Student: The target is the capsid protein of Kennedya yellow mosaic virus.

Target sequence: MATNHVLASQLPVNTKSSEIPLQSGTPPPTIIYPFQIEMASLGTADASDSISIASNSLLASVTTLYRHAKLTSLKATIHPTGQAPAFPTTVALAWVPYNSTATSAQILSVYGGQMFCIGGSINSLSPIDVPCNLTNVNPIIKDSVTYSDTPKLLLYSIAQETAPTLATCSVTITGTLTLHSPLLQATA

Starting minibinder: NLSPEQKKQWLQRMRKAARQFYKEQRQEAERAKGGSESARERQERFNQAFQQLAQREYQEFLREIS

Co-folded model of the target and the binder:
Amino acid sequence: MATNHVLASQLPVNTKSSEIPLQSGTPPPTIIYPFQIEMASLGTADASDSISIASNSLLASVTTLYRHAKLTSLKATIHPTGQAPAFPTTVALAWVPYNSTATSAQILSVYGGQMFCIGGSINSLSPIDVPCNLTNVNPIIKDSVTYSDTPKLLLYSIAQETAPTLATCSVTITGTLTLHSPLLQATA
Amino acid sequence: NLSPEQKKQWLQRMRKAARQFYKEQRQEAERAKGGSESARERQERFNQAFQQLAQREYQEFLREIS
């Protein structure tokens, strides 16, 4: 007896219902959800911060509507402002796994941690991308249950001693989620 | 792991190094006016130099507190 016959006979029993039958063998619909998070405005004072992707309220809200959610791209971008040429800002970023014990102060000990000079006479206007290598972290946000083990961005910045009152740069996090298996009832 | 005091010392050290780097790069840019290097090539070179400075300062800092 061929084992393929057994697998075919295990298709969902919804075809026995008198209601709307499900199409067997069709993959579930998949939504690609692009997102952007504003993490920080920098340059008016020294700053440090850490943000986990799972803790973001917008992403948490979107993932309640689906059984499965996975990051398919993720990056941080530093955006200089018009204040950057006169008030250079040092910015350090690193992507780490959630369980990393590294703090923002240890960014230069982290694989892939980088430190940039934003602004001054030479580096005033080009955005800088710091992508997350999703092969090195857990990209899964939800697989029936929500995972807290998601990528984390560490940041610190060093402002000028005589800092401006307006930000010299900002940091955004952008990425894409792949969502599928929509829930018939919202969780509550 | 760095204590809060060590983190403050690191940030102060890096601020001083960054200020000196900005001064030196501004002076170099004045001497190099009229060169053939594109704005993108110059930015890449300065970013690489700043990364190297930051790593050197951090390793020296770690040695001093160990």

Tutor: The structures are modeled, so every effect on binding is a prediction, not a measurement.

Student: What happens with the binder edits Q43Y, F46N and Y58I?

Tutor: They are predicted to diminish binding greatly. On helix 2, Q43 only grazes the target, but F46 rests against target I122, and Y58 covers target L108 and hydrogen-bonds to target S109. Removing both rings may cost nonpolar contact, though the candidate has no reliable placement to confirm this.

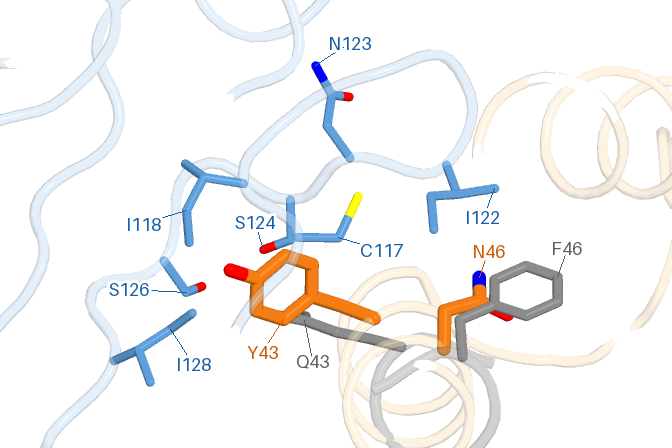
Q43Y and F46N near target I122 and N123, with old side chains gray, new ones orange and target residues blue. In every panel, a dashed line is a polar contact in that particular model; the text follows the consensus of the predictions, so the two can differ.

Student: And W10M, Q25W and Q51W?

Tutor: This is expected to be a much weaker binder, with no clear docking position. W10, on helix 1, touches target L108 and hydrogen-bonds to target Y156, and methionine lacks its ring and donor group. The new tryptophans also add bulk where glutamines meet target I122 and Q114, so blame cannot be assigned.

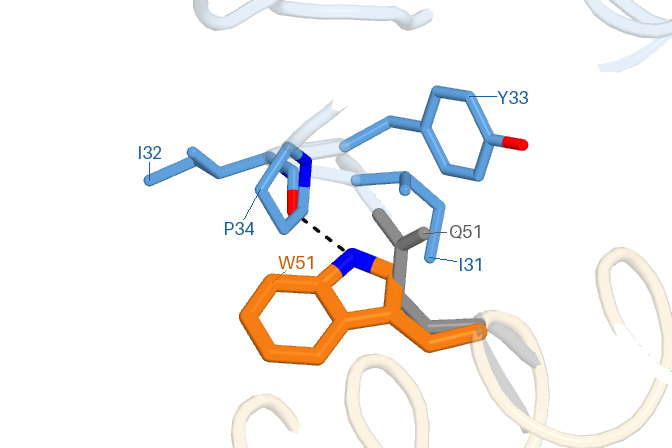
Q51W near target I31, Y33 and P34, with the old binder superimposed on the new pose.

Student: What about Q25W, N47L and Q51K?

Tutor: Predicted binding diminishes sharply. Q25 and N47 only skim the target, while Q51 lies against target Q114. Added bulk or charge could interfere, but the new contacts are uncertain.

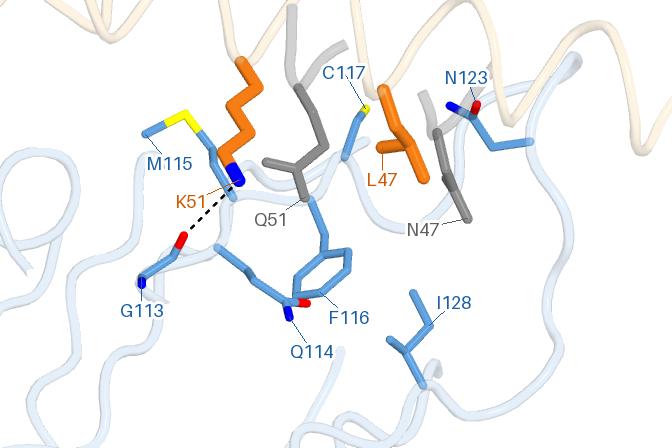
Q51K and N47L near target Q114, F116 and I128.

Student: How do Q43S, Q51N and Y58L fare?

Tutor: A far weaker binder is expected, so the start remains the running best. These edits shorten helix 2 side chains facing target N123, Q114 and L108, and leucine cannot make tyrosine's hydrogen bond to target S109. No dependable arrangement emerges.

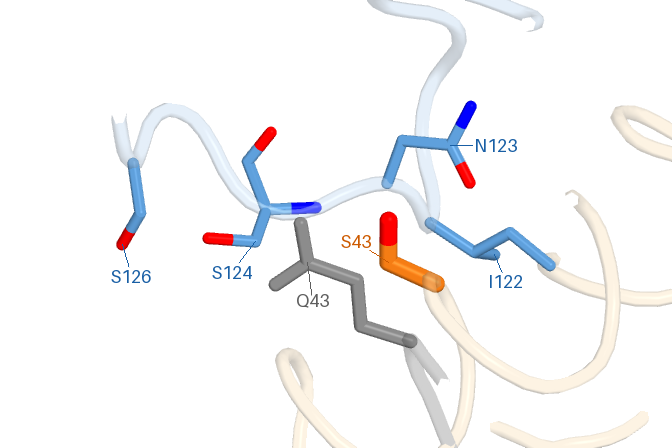
Q43S beside target N123, S124 and S126.

Student: What do Y22T, Q51F and Y58I do?

Tutor: They are predicted to boost binding, and all carry forward into the running best. T22, on helix 1, keeps contact with target P88 and adds target G120. Position 51 shifts from target Q114 to L108. I58 loses the bond to target S109 but touches target A105 and L108. Surrounding that leucine with nonpolar side chains plausibly helps, although no edit is isolated.

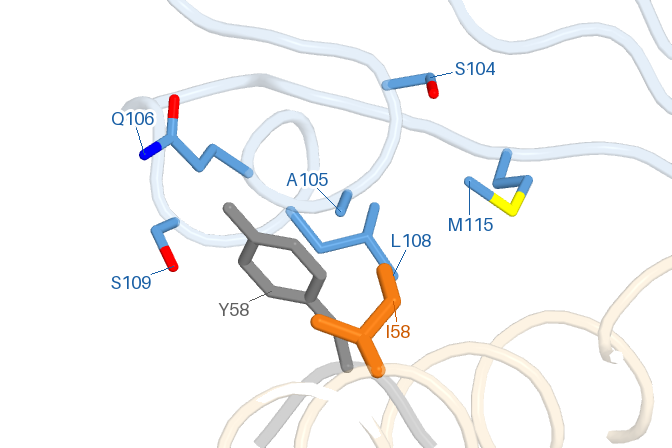
Y58I beside target A105, L108 and S109.

Student: From there, what about L11S, A18Q and T22Y?

Tutor: This is expected to be a weaker binder. Yet helix 1 gains hydrogen bonds: S11 to target D46, Q18 to target T90 and Q160, and Y22 to target S121 and I122. Polar groups must shed water to pair up, so these bonds may not repay the loss of leucine's bulk against target I158.

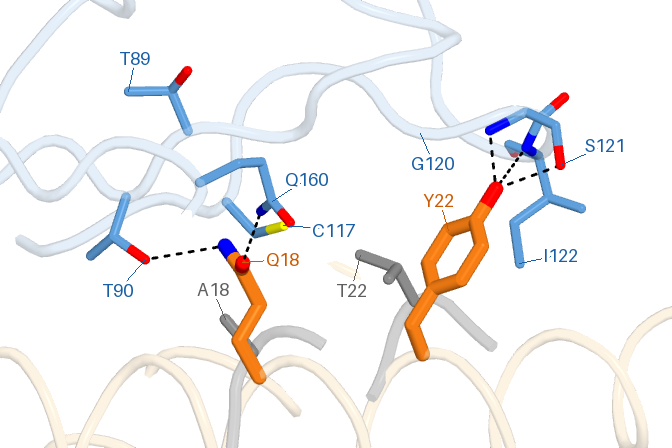
T22Y and A18Q near target T90, S121, I122 and Q160.

Student: And L11F, F21Y and F51Q?

Tutor: Together they are predicted to diminish binding severely, leaving the placement unresolved. L11 touches target I158, and F21 has no consistent partner. Taking F51's ring away from target L108 is a possible cause, but the effects cannot be separated here.

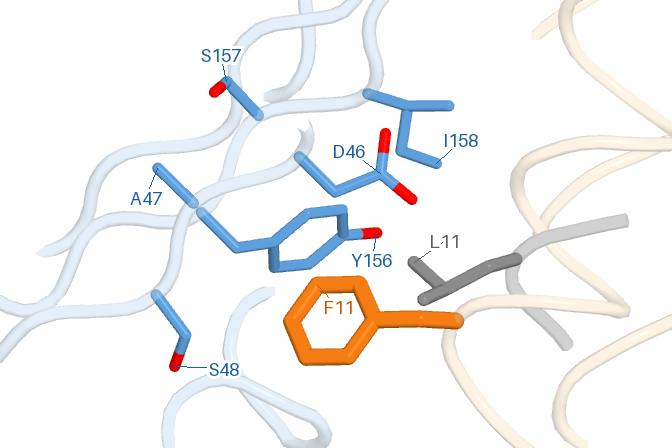
L11F near target D46, Y156 and I158.

Student: What follows from R15K, R26E and A54M?

Tutor: A much weaker binder is expected, without a trustworthy pose. In the running best, R15 forms a salt bridge with target D46, R26 hydrogen-bonds to the target backbone at P85 and G120, and A54 sits against target M115. Lysine offers fewer hydrogen bonds, glutamate cannot donate to backbone carbonyls, and methionine may crowd helix 2.

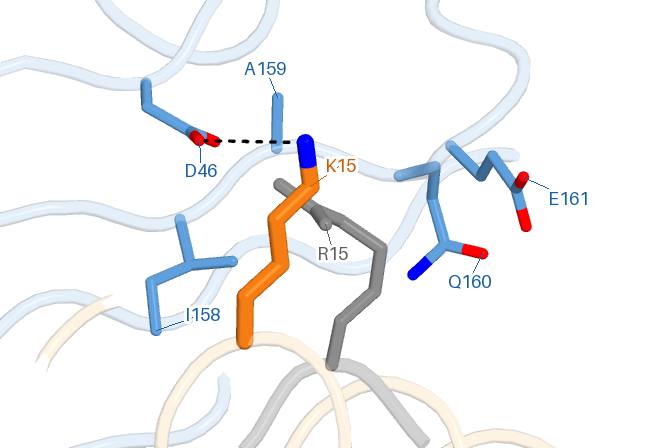
R15K near target D46, A159 and E161.

Student: How about R42E, F51H and A54F?

Tutor: Binding is predicted to diminish greatly. R42 merely brushes target N123. Histidine makes the partner of target L108 more polar, and phenylalanine may not fit alanine's space against target M115, though the new geometry is uncertain.

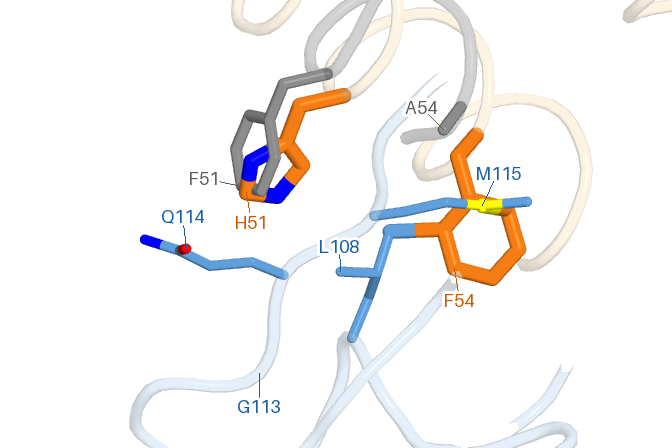
F51H and A54F near target L108 and M115.

Student: And P4A, R26K and A54G?

Tutor: Predicted binding is essentially unchanged, so the running best stands. Position 4 has no lasting contact either way. K26 trades arginine's backbone bonds for contact with target I122, while G54, lacking alanine's methyl group, only grazes target L108 and M115.

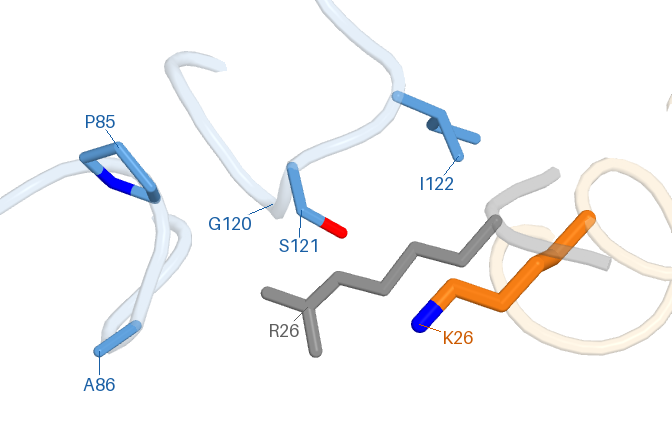
R26K near target P85, G120 and I122.

Student: What about N47Q, F51N and A54G?

Tutor: This candidate is expected to be a far weaker binder and cannot be placed reliably. N47 only skims target F116 and I128, and A54G is tolerated in the previous candidate. That casts suspicion on putting small, polar asparagine where F51 meets target L108.

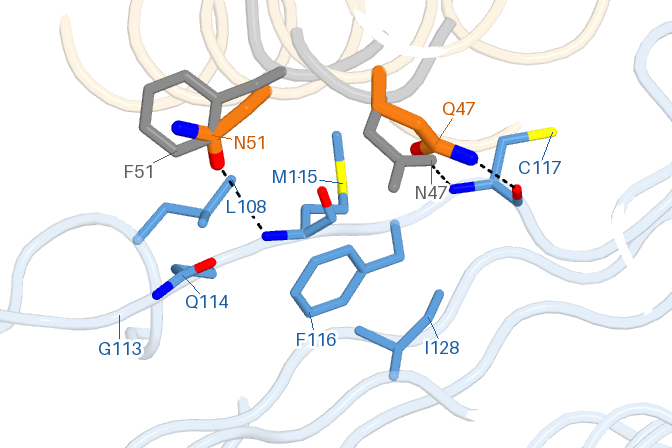
F51N and N47Q near target L108, F116 and I128.

Student: What do N47M, F51L and Q55V give?

Tutor: They are predicted to diminish binding steeply, with no settled pose. N47 and Q55 make only glancing contacts. Leucine keeps position 51 nonpolar, so greasiness alone may not satisfy target L108, although the accompanying edits could be responsible.

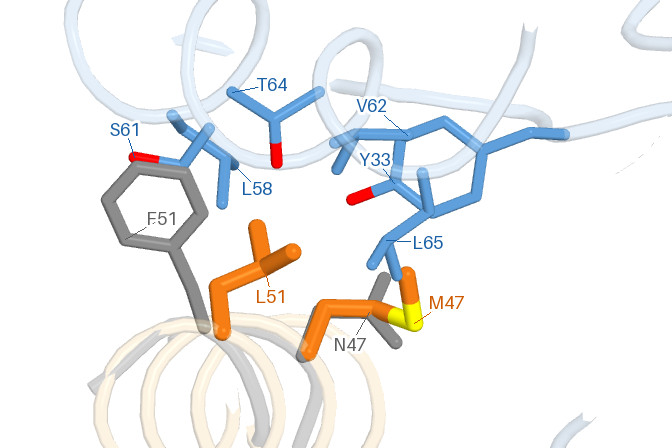
F51L and N47M near target Y33, L58 and V62, with the old binder superimposed on the new pose.

Student: And T22V, F50V and A54F?

Tutor: The expectation is a much weaker binder, of uncertain placement. F50 spans target T90, M115, F116 and C117, a patch valine is probably too small to cover. The candidate also loses a hydroxyl near target P88 and adds bulk where A54 meets target M115.

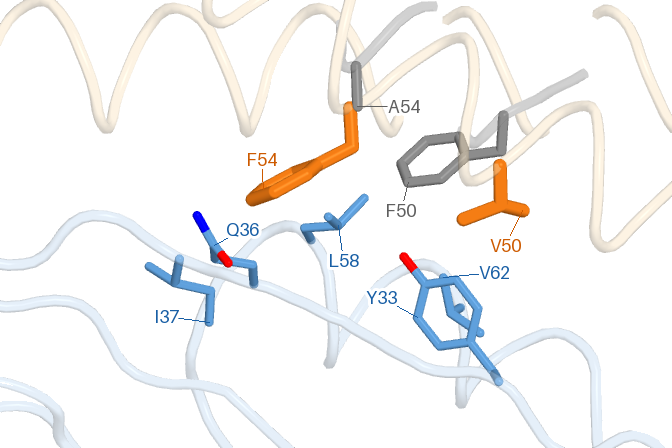
F50V and A54F near target Y33, Q36 and I37, with the old binder superimposed on the new pose.

Student: How do L11F, R26K and A54G fare?

Tutor: They are predicted to boost binding, making this the running best. Where L11 touches target I158, F11 also reaches target D46 and Y156. K26 hydrogen-bonds to target S121 and leans on target I122, while G54 loosens contact with target M115. Since R26K and A54G are neutral alongside P4A, the broader ring at 11 probably supplies the gain. Its earlier setback may therefore reflect its companions, F21Y and F51Q.

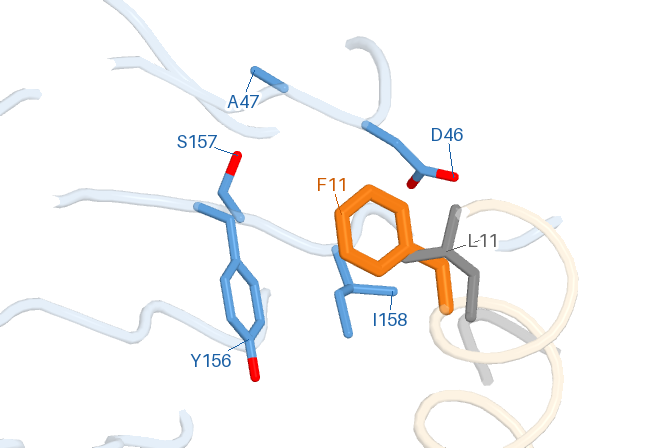
L11F beside target D46, Y156 and I158.

Student: What about P4A, Q43S and F51Q?

Tutor: A far weaker binder is expected. Position 4 stays off the interface, and S43 retains glutamine's hydrogen bonds to target N123 and S124, though with less packing. Q51 gains bonds to target Q114 and M115 but gives up the ring's contacts with target L108 and G113. Polar bonds seem a poor substitute for that nonpolar cover.

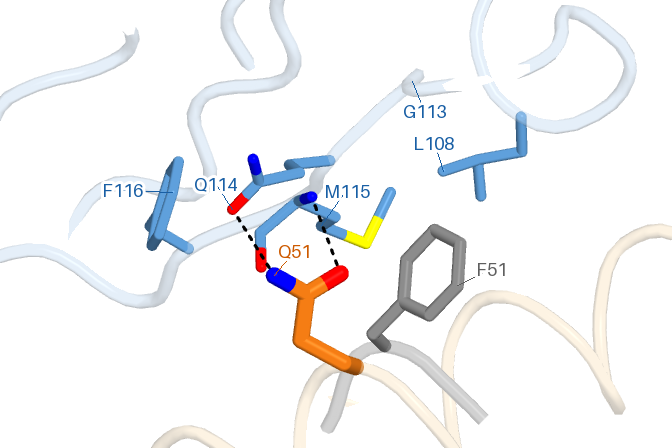
F51Q near target L108, G113, Q114 and M115.

Student: And F11L, T22L and Q55F?

Tutor: These are predicted to diminish binding greatly. The ring against target Y156 disappears, while larger nonpolar groups replace T22 and Q55, which only brush the target. With no credible pose, the cause stays open.

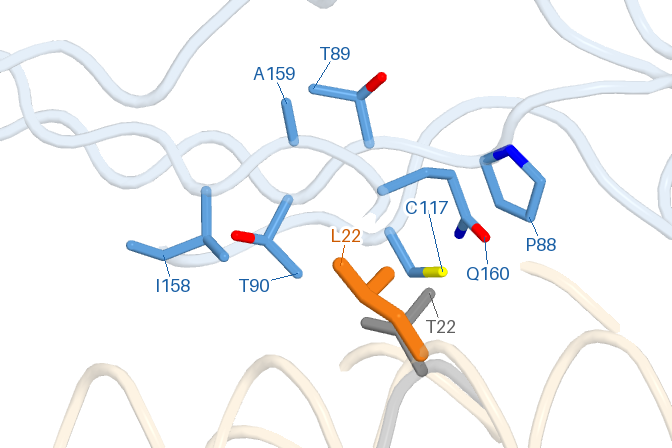
T22L near target P88, T90 and C117, with the old binder superimposed on the new pose.

Student: What happens with K7E, K23E and I58W?

Tutor: This is expected to be a slightly stronger binder, and it becomes the running best. W58 keeps isoleucine's contact with target L108, adds target A105 and hydrogen-bonds to target S109. A broad ring with a donor group plausibly suits this partly polar patch. E7 loses lysine's bond to target S48, position 23 has no steady partner, and binder R19 gains a salt bridge with target E161, so the credit may be shared.

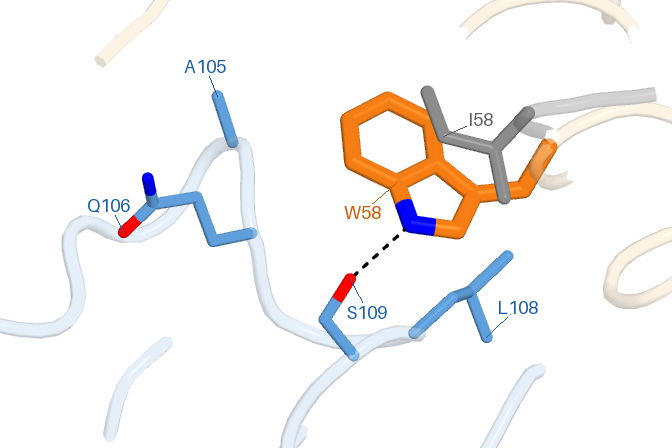
I58W beside target A105, L108 and S109.

Student: How about F11K, R15N and Q43L?

Tutor: Binding is predicted to diminish. K11 keeps phenylalanine's neighbors and forms a salt bridge with target D46, but N15 loses arginine's bridge to that same residue. L43 still touches target N123 but cannot hydrogen-bond to that loop, and W10 loses its bond to target Y156. The new charge pair apparently does not compensate.

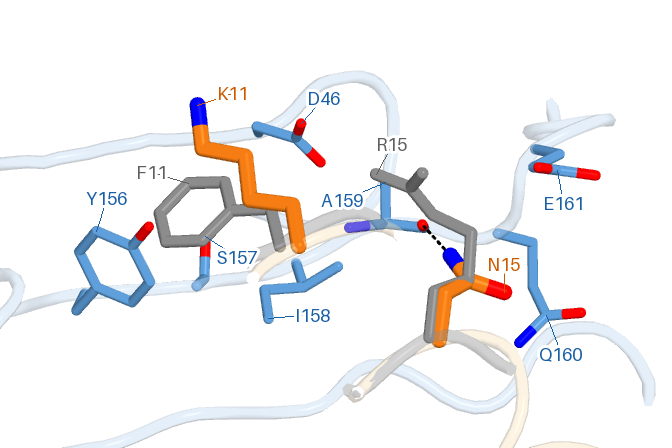
F11K and R15N near target D46, Y156 and I158.

Student: And F11N, W58R and L62Y?

Tutor: This is expected to be a much weaker binder. N11 keeps target I158 but loses target D46 and Y156, and W10 lets go of target L108 and Y156. R58 still bonds to target S109, and Y62 gains contact with target A105, so the losses on helix 1 may matter more.

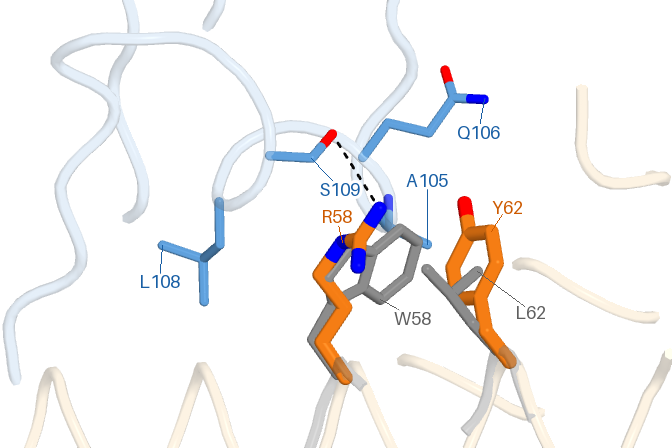
W58R and L62Y near target A105, L108 and S109.

Student: Which design is best overall?

Tutor: The one carrying K7E, L11F, Y22T, K23E, R26K, Q51F, A54G and Y58W. It is expected to be a far stronger binder than the start, and its interface is modeled with confidence.

Its sequence: NLSPEQEKQWFQRMRKAARQFTEEQKQEAERAKGGSESARERQERFNQAFFQLGQREWQEFLREIS

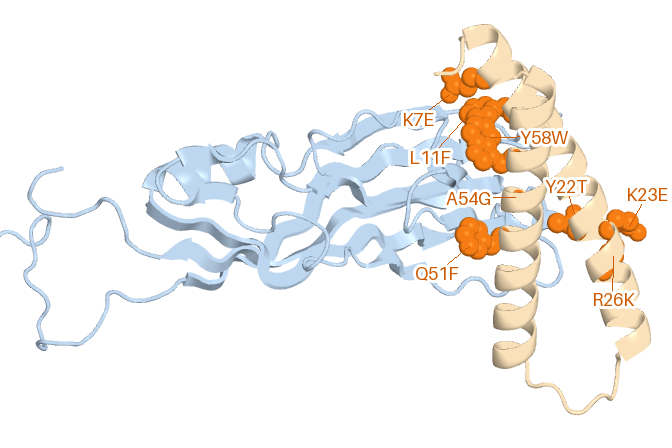
The final complex, with the target pale blue, the binder pale orange and side chains that differ from the start as orange spheres.

Student: So what does this target want from a binder?

Tutor: The predictions favor aromatic packing from both helices, flanked by polar contacts. On helix 1, that means W10 against target L108 and Y156, F11 across target Y156 and I158, and nonpolar M14 on target M115 and I158. R15 and R19 supply positive charges for target D46 and E161.

On helix 2, they favor F46 by target C117 and I122, F50 over the target strand from M115 to C117, and F51 and W58 around target L108. Q43 provides hydrogen bonds to target N123 and S124, and position 54 stays small, as alanine or glycine.

They disfavor replacing F51, shrinking F46 or F50, making position 11 polar, giving up R15 or adding bulk at 54. Because the edits come in groups, these are inferences, but extra hydrogen bonds repeatedly fail to make up for lost nonpolar packing in the predictions.